Interviewer: Which surface of the target does this antibody Fv cover?

Designer: A patch of loops and short helices, rich in arginine and histidine, on a murein L,D-transpeptidase catalytic domain family protein from Pseudomonadota. All structures and binding changes here are computed from predicted interfaces, not measured.

Interviewer: The target sequence is: MSLSARLSALAPDADPRVIDLAVKARECAISSGDATGQGERLAVIDYSMPSSRKRLWVFDLRNPRVLYTEYVAHGQGSGDNYARAFSNRDGSHQTSLGLFRTAEVYNGNNGYSLRMDGLEPGVNDNARSRAIVMHGAKYVDPSLVPKMGRIGRSHGCPAVRAEVAREIIDTLRGGQFVFSYYPDSRWLQSSRLLACPTRAGSRVVATR

The starting antibody is: VH: EVQLQESGPSLVKPSQTLSLTCSVTGDTILYDDWSWIRKFPGNKLEYMGYIYHDGSTYYHPSLKSRISITRDTSKNQYYLQLNSVTTEDTATYYCARSDLDYWGQGTSVTVSS VL: DIVLTQSPATLSVTPGDSVSLSCRASQSVGEMLHWYQQKSHESPRLLIKYANELLSGIPSRFSGSGSGTDFTLSINSVETEDFGMYFCQQSFDTPYTFGGGTKLEIK

Structure prediction before any mutation:
């Protein structure tokens, strides 16, 4: 059974196609040298789902299991309960799609925060300069849904429930992966990590 | 039900500071963004800025040097300050929730000597 | 800044007519385009969000269409309470901007 199939069986509420894309993007980033070292924790966010539902899964890939199934906020500029718009641009207040490599933690304006580097030029590679980080927030609160129809929103950061933020951030710090999905046809058709030009079944090394 | 109401002076002299209050009932300002919008004579609407639930702010670039949006969460109120006003700041001022699905009734402000 | 151009500036109709109001963006705003109605002495009222999503409580005679740069608000069989100003607004990029409005008036 493939890693994607094993993860999908462990997370039945996740779309197996999204998990497959996340696993393949990670494999491509490692094999192409876009990410150094091995990150064996993978967060998958399905932004096609409403913010009022749990749409973040954090997996351990070594001994496959789901470590967290959680809510996650999108940027205010991306939409209301459903995110609909995404960008790499500073000032948009929008979430970015694609594969990220996690890095260091720090305490910033949003408290304990996890920096992420976007691995897809033009899609998410401004994440560091935009200060797009994973952080906890009190507005990521499912009790708001009956009143507001959604949870709160960030300015583009993937924000999680304050109660679990430190645990999730510590699980994902230091060279792990975060994959942010939306069925954006332009991204799906053009992403190098989803297509993976170097993934061809041939092991022929055409180094040049 | 969410209700917003603006209050403040209807007449302000040029070069002075316009100060408005938005009182919110039926919702807390702690967990959303809260906006100020103005409508000029001639039906031109301008999104002035908002205060984010963590207290950070966004301001329209043309106003950035003169505008301040603040809040008092214990009173469930947020505020607009616009410094150094001119007659071109004459407008109806609205407070609104971030998705612009709830608006205050508006308050007419005239800047005149 | 993204400029939204609404046309016509004024639209004179008889109750029962069907009408279309145009909003054109200076660059693509995707689906991040919203429509408001403002009657005399009232606050703006959100009618349609994200180009085509009708808010709860808004009559089904209102509809929205379009994406990218060209958007349309349609009213099927205008009623007397529909007369007033209509504005489009984009939330794609800051600063968020409004169109100049279309006045719907009785012929």
């Amino acid at each position: 059974m493939s890693l994607s199939a094993r993860l999908s069986a462990l997370a039945p509420d996740a779309d197996p196609r999204v998990i497959d894309l996340a696993v393949k993007a990670r494999e491509c980033a490692i094999s192409s040298g876009d990410a150094t070292g091995q990150g064996e924790r993978l967060a998958v966010i399905d932004y096609s789902m409403p913010s009022s539902r749990k749409r973040l899964w954090v997996f351990d890939l070594r001994n496959p299991r789901v470590l967290y199934t959680e809510y996650v906020a999108h940027g205010q500029g991306s939409g209301d309960n459903y995110a609909r718009a995404f960008s790499n641009r500073d000032g948009s207040h929008q979430t970015s799609l694609g594969l990220f490599r996690t890095a260091e933690v720090y305490n910033g304006n949003n408290g304990y925060s996890l920096r992420m580097d976007g691995l897809e030029p033009g899609v998410n590679d401004n994440a560091r300069s935009r200060a797009i980080v994973m952080h906890g927030a009190k507005y990521v609160d499912p009790s708001l849904v009956p009143k507001m129809g959604r949870i709160g929103r960030s300015h583009g950061c993937p924000a999680v429930r304050a109660e679990v933020a430190r645990e999730i951030i510590d699980t994902l710090r230091g060279g792990q992966f975060v994959f942010s999905y939306y069925p954006d046809s332009r991204w799906l058709q053009s992403s190098r990590l989803l297509a993976c030009p170097t993934r061809a079944g041939s092991r022929v090394v055409a180094t040049r | 039900e969410v209700q917003l109401q603006e209050s403040g002076p209807s007449l302000v002299k040029p070069s002075q500071t316009l100060s408005l209050t938005c009182s919110v009932t039926g919702d807390t300002i702690l967990y959303d963004d809260w906006s100020w919008i103005r409508k000029f004579p001639g039906n031109k609407l301008e999104y002035m800025g908002y205060i984010y639930h963590d207290g950070s702010t966004y301001y329209h670039p043309s106003l950035k040097s003169r505008i301040s949006i603040t809040r008092d969460t214990s009173k469930n109120q947020y505020y607009l300050q616009l410094n150094s006003v001119t007659t071109e700041d004459t407008a109806t001022y609205y407070c609104a929730r971030s998705d612009l699905d709830y608006w205050g009734q508006g308050t007419s402000v005239t800047v005149s000597s | 800044d993204i400029v939204l151009t609404q046309s016509p500036a004024t639209l004179s109709v008889t109750p029962g007519d069907s009408v279309s109001l145009s909003c054109r963006a200076s660059q693509s705003v995707g689906e991040m385009l919203h429509w408001y109605q403002q009657k005399s002495h009232e606050s703006p009222r959100l009618l349609i969000k994200y180009a085509n999503e009708l808010l709860s409580g808004i009559p089904s005679r209102f509809s929205g269409s379009g994406s990218g740069t060209d958007f349309t608000l349609s009213i099927n069989s205008v009623e007397t309470e529909d007369f007033g100003m209509y504005f489009c607004q984009q939330s794609f990029d800051t600063p968020y901007t409004f169109g100049g409005g279309t006045k719907l008036e009785i012929k």

Designer: Antibody residues carry HC or LC, for heavy or light chain, and the rest are the target's. Numbering is sequential along each chain.

Interviewer: The first trial is HC Y50L/LC F92N. The tyrosine lies against H93 and H155, hydrogen-bonding to both, and the phenylalanine's backbone bonds to Q94. Does this compromise recognition?

Designer: No, predicted recognition improves, making this the current lead. HC L50 makes no lasting contact, but HC Y52 shifts its hydrogen bond from the R153 backbone to H93. LC N92 adds a side-chain bond to Q94 and a backbone bond to R89. These may help, though neither replacement is tested alone.

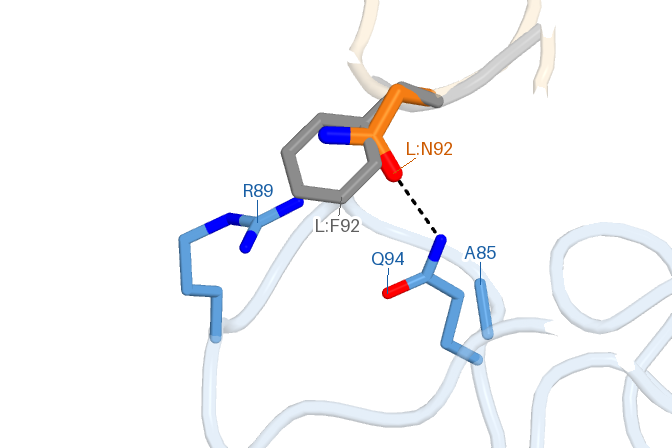
LC F92N near A85, R89 and Q94, with the old side chain gray, the new one orange and target residues blue. Throughout, dashed lines are the polar contacts of just the one model drawn; the description keeps to bonds found in a majority of the models.

Interviewer: HC S98 grazes R153, while LC Y50 rests on G79, D80 and R84 and bonds to the D80 backbone. What happens with HC S98I/LC Y50I?

Designer: Predicted binding gets far weaker. No reliable pose emerges, so contacts cannot explain why.

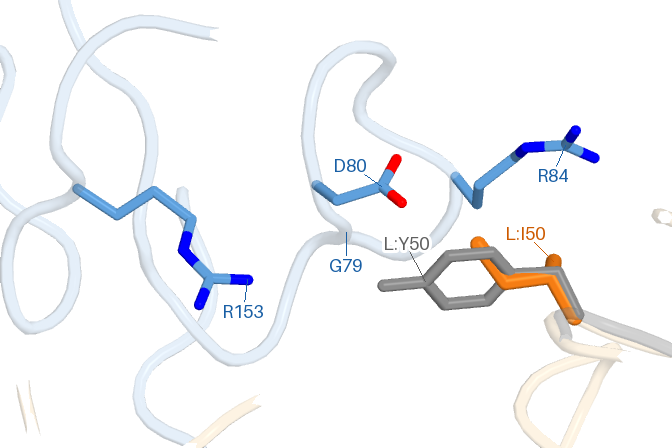
LC Y50I laid onto the earlier design's pose, with G79, D80, R84 and R153.

Interviewer: HC Y52 bonds to H93 and leans on H155. Is binding enhanced by HC Y52F?

Designer: Yes, in the prediction, and it becomes the current lead. The ring nestles against Q76, H93 and H155, while HC D54 and HC S56 gain hydrogen bonds to H155. Losing the hydroxyl probably lets this loop settle better.

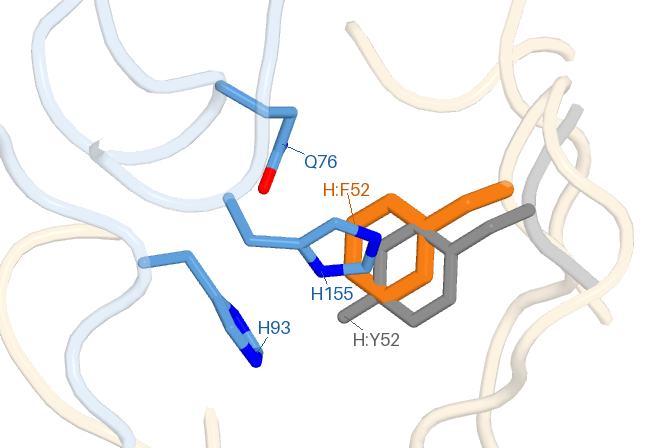
HC Y52F with Q76, H93 and H155.

Interviewer: LC E53 forms a salt bridge with R84, and LC N92 bonds to R89 and Q94. What would you expect LC E53Q/N92H to do to binding?

Designer: Probably weaken it. Both new residues only brush those partners. Glutamine lacks the charge, and histidine may fit the asparagine's bonding geometry poorly.

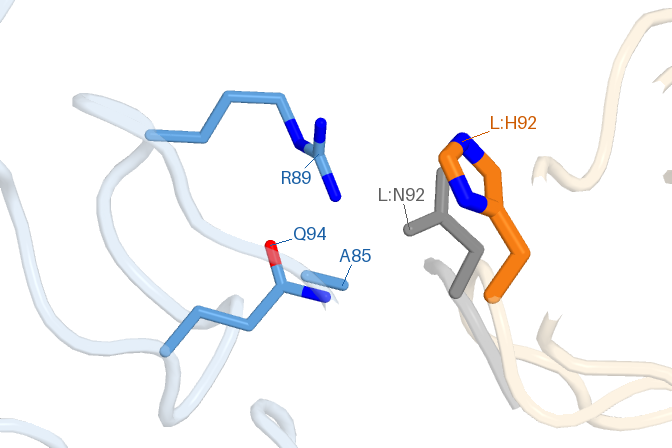
LC N92H with A85, R89 and Q94.

Interviewer: Does LC Y50F, at the tyrosine bonded to the D80 backbone, compromise recognition?

Designer: No, predicted recognition is about the same, and the current lead stays. The bond goes, but the ring still covers G79, D80 and R84, and HC D33 gains a salt bridge with R153. The hydroxyl seems dispensable.

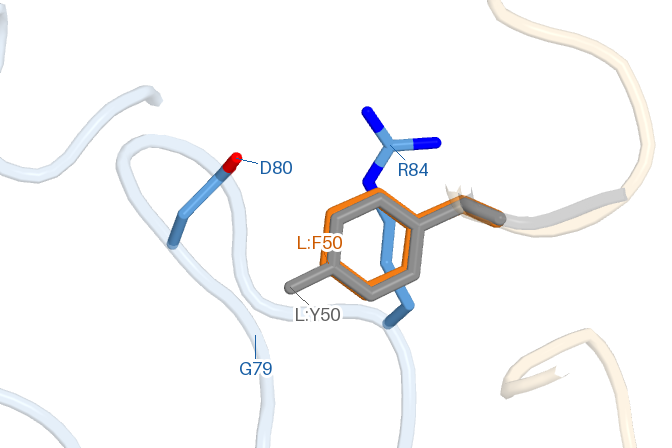
LC Y50F with G79, D80 and R84.

Interviewer: What happens with HC S56G/LC Y50S, replacing the serine bonded to H155 and that same ring over G79, D80 and R84?

Designer: Modelled binding gets much weaker. Glycine loses the H155 bond, and LC S50 scarcely reaches R84. Either loss could contribute.

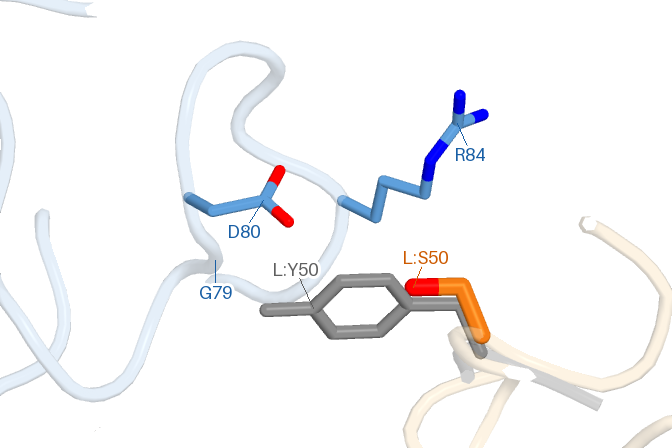
LC Y50S with G79, D80 and R84.

Interviewer: Is binding enhanced by LC Y50Q alone, on that same patch?

Designer: No, it is predicted to diminish. Glutamine keeps the D80 backbone bond and R84 contact but loses the packing against G79 and D80, and HC D32 loses its bridge to R153. Alongside the phenylalanine result, this suggests a flat ring matters more than the hydrogen bond.

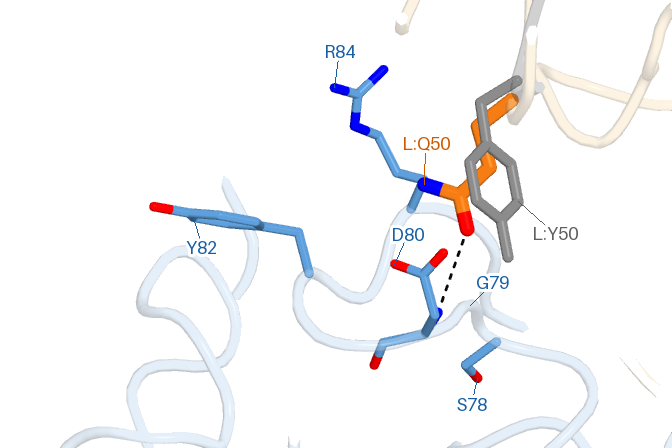
LC Y50Q with S78, G79, D80, Y82 and R84.

Interviewer: HC D32 pairs with R150 and R153, and LC E53 with R84. What would you expect from HC D32L/LC E53W?

Designer: Probably far weaker binding. There is no dependable pose to inspect, but removing two acids that face arginines is a plausible cause.

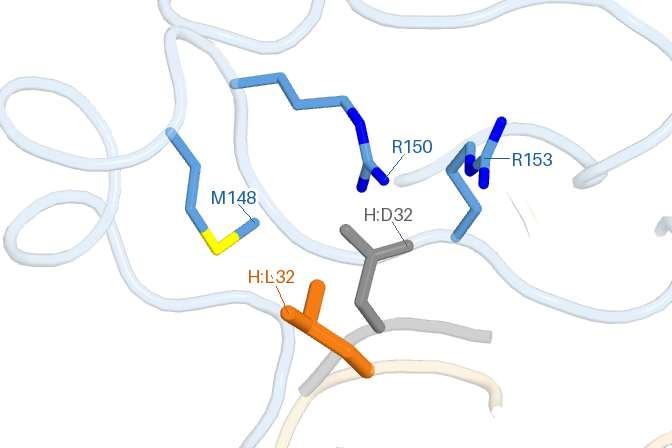
HC D32L with M148, R150 and R153.

Interviewer: HC D33 skims Q76 and R153, HC H53 meets Y139 and bonds to the R153 backbone, and LC T94 grazes G91 and H93. Does HC D33Q/HC H53W/LC T94A compromise recognition?

Designer: Yes, predicted recognition suffers. Glutamine bonds to R153, but tryptophan keeps only the Y139 contact and alanine has no stable partner. The lost backbone bond may be part of the cost.

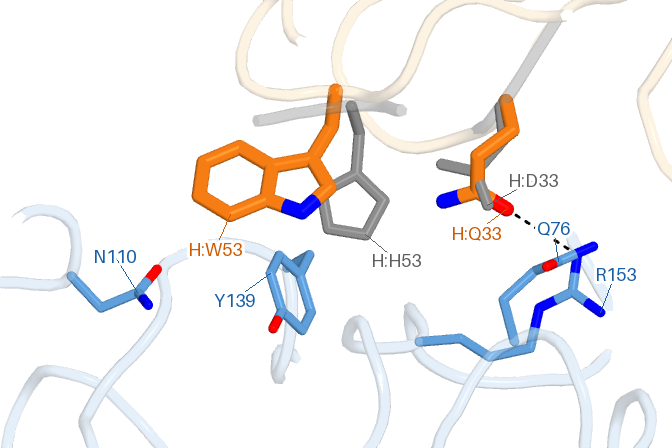
HC H53W/D33Q with Q76, N110, Y139 and R153.

Interviewer: In the current lead, HC D54 bonds to H155 and HC S98 to R153. What happens with HC D54E/S98G?

Designer: Computed binding is roughly unchanged, so neither is kept. Glutamate retains the H155 bond. Glycine loses R153 and just brushes Q76, perhaps offset by a new bridge from HC D33 to R153.

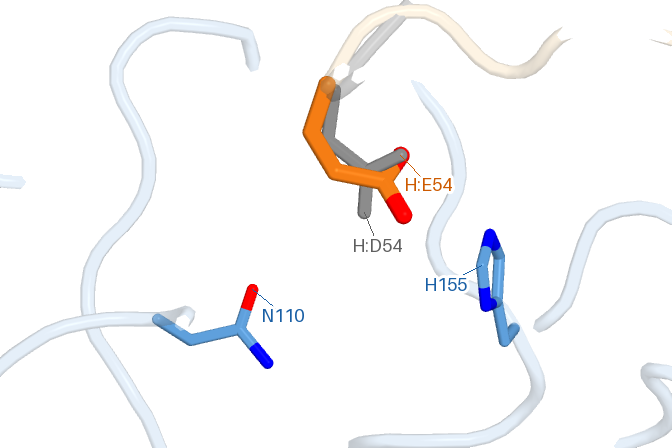
HC D54E with N110 and H155.

Interviewer: HC Y31 sits against K138, Y139 and L144. Is binding enhanced by HC Y31F?

Designer: No, it is predicted to be essentially unaltered, and tyrosine stays. Phenylalanine touches the same residues, so the ring apparently does the work.

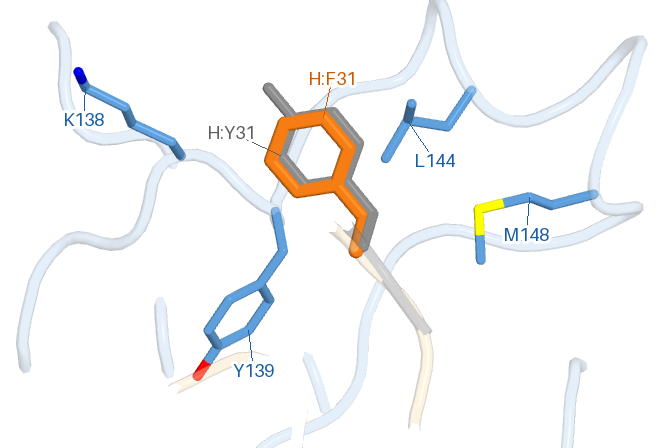
HC Y31F with K138, Y139, L144 and M148.

Interviewer: HC S56 bonds to H155, and LC E53 pairs with R84. What would you expect HC S56E/LC E53R to do to binding?

Designer: Probably weaken it greatly. HC E56 still bonds to H155 and also presses against it, but LC R53 puts a positive charge beside R84. Trading attraction for repulsion is the likelier cause.

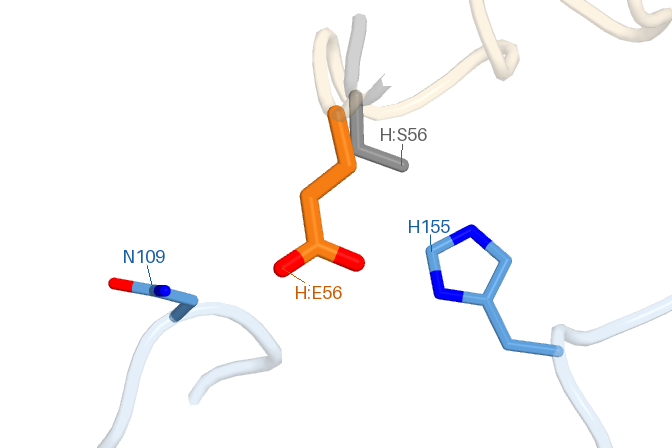
HC S56E with N109 and H155.

Interviewer: LC G30 has no lasting contact, LC D93 lies against R89 in a salt bridge, and LC T94 skims G91 and H93. Does LC G30L/D93P/T94Q compromise recognition?

Designer: No, predicted recognition improves, and this becomes the current lead. Leucine reaches A85, proline only grazes R89, and glutamine finds no steady partner. LC E31 gains packing against R84, and HC D54 against H155. That may outweigh losses that include the R89 bridge, the LC N92 bond to R89 and the HC D27 bridge to K147, but no single replacement can take the credit.

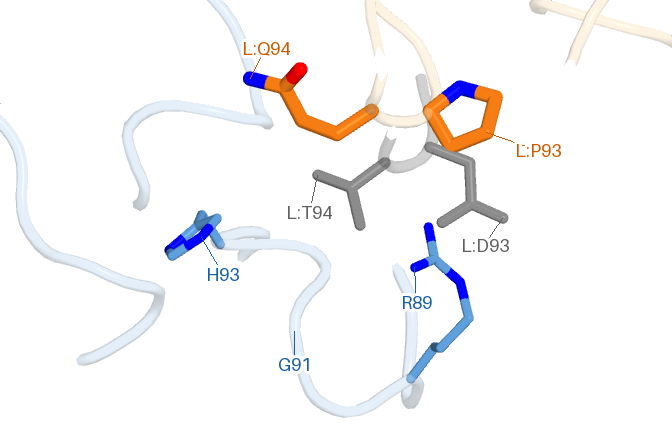
LC D93P/T94Q with R89, G91 and H93.

Interviewer: What happens with HC Y31F/LC L30V, changing the ring on K138, Y139 and L144 and the leucine on A85?

Designer: Little changes in predicted binding, so the current lead stands. Phenylalanine keeps Y139 and L144, and valine still meets A85, where a smaller hydrophobic group seems sufficient.

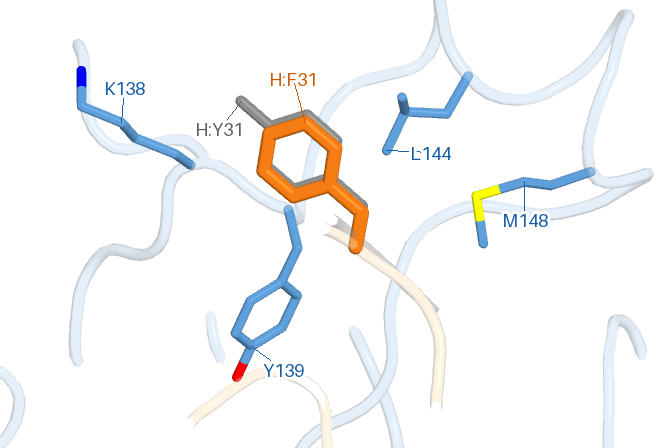
HC Y31F beside K138, Y139, L144 and M148.

Interviewer: HC D54 touches and bonds to H155, HC R97 brushes K147 and M148, and LC M32 rests on R84 and A85. Is binding enhanced by HC D54Y/HC R97Q/LC M32T?

Designer: No, modelled binding is sharply diminished. Tyrosine contacts S154 and H155, bonding to the latter's backbone, but glutamine has no stable contact and threonine hardly reaches R84 and A85. LC Y50 also loses G79. Looser light-chain packing may be responsible, though the effects cannot be separated.

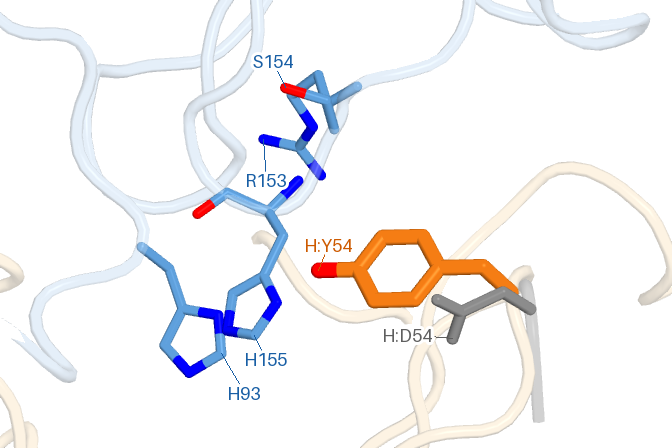
HC D54Y with H93, R153, S154 and H155.

Interviewer: LC N92 hydrogen-bonds to Q94, and LC Y96 to Q76. What would you expect from LC N92V/Y96T?

Designer: Probably a large loss of binding. The pose is uncertain, so this is only inference: valine's side chain cannot hydrogen-bond, and threonine may be too short to reach Q76.

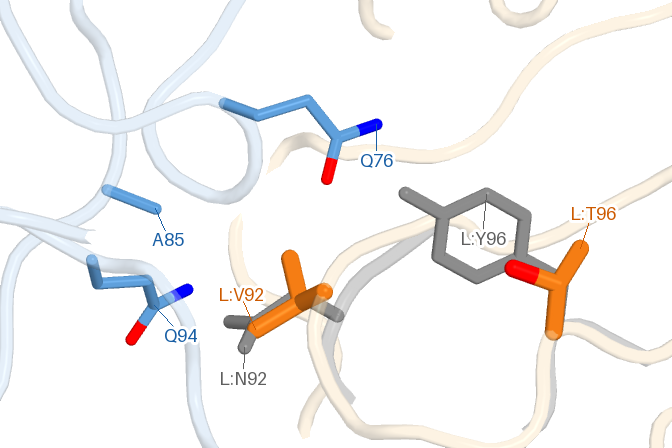
LC N92V/Y96T with Q76, A85 and Q94.

Interviewer: Which design comes out best overall?

Designer: The one carrying HC Y50L/Y52F and LC G30L/F92N/D93P/T94Q. Its predicted binding is far better than the starting design's, and its interface is modelled with confidence.

Its sequence is: VH: EVQLQESGPSLVKPSQTLSLTCSVTGDTILYDDWSWIRKFPGNKLEYMGLIFHDGSTYYHPSLKSRISITRDTSKNQYYLQLNSVTTEDTATYYCARSDLDYWGQGTSVTVSS VL: DIVLTQSPATLSVTPGDSVSLSCRASQSVLEMLHWYQQKSHESPRLLIKYANELLSGIPSRFSGSGSGTDFTLSINSVETEDFGMYFCQQSNPQPYTFGGGTKLEIK

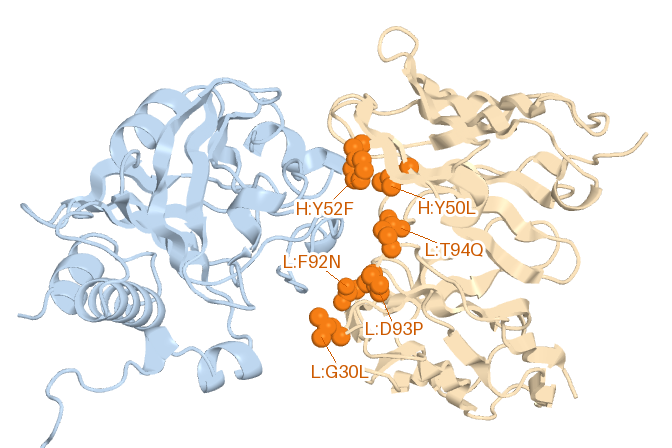
The whole final complex, with the target pale blue, the binder pale orange and side chains that differ from the start as orange spheres.

Interviewer: What does this target want from a binder?

Designer: The predictions favor acids facing its arginines: HC D32, HC D33 and HC D99 around R150 and R153, and LC E31 and LC E53 at R84. They favor aromatic rings at LC 50, over G79, D80 and R84, and at HC 31, against Y139 and L144, with tyrosine or phenylalanine serving at either. At HC 52, against Q76, H93 and H155, phenylalanine beats tyrosine.

Around those rings they favor hydrogen-bonding side chains: HC H53 to the R153 backbone, HC D54 and HC S56 to H155, LC N92 to Q94 and LC Y96 to Q76. Hydrophobic residues at LC 30 and LC 32 suit A85.

The clearest thing to avoid is losing the ring at LC 50. Combined replacements also argue, less directly, against removing or reversing the charge at LC 53, shortening LC M32, or giving up the hydrogen bonds to Q94 and Q76.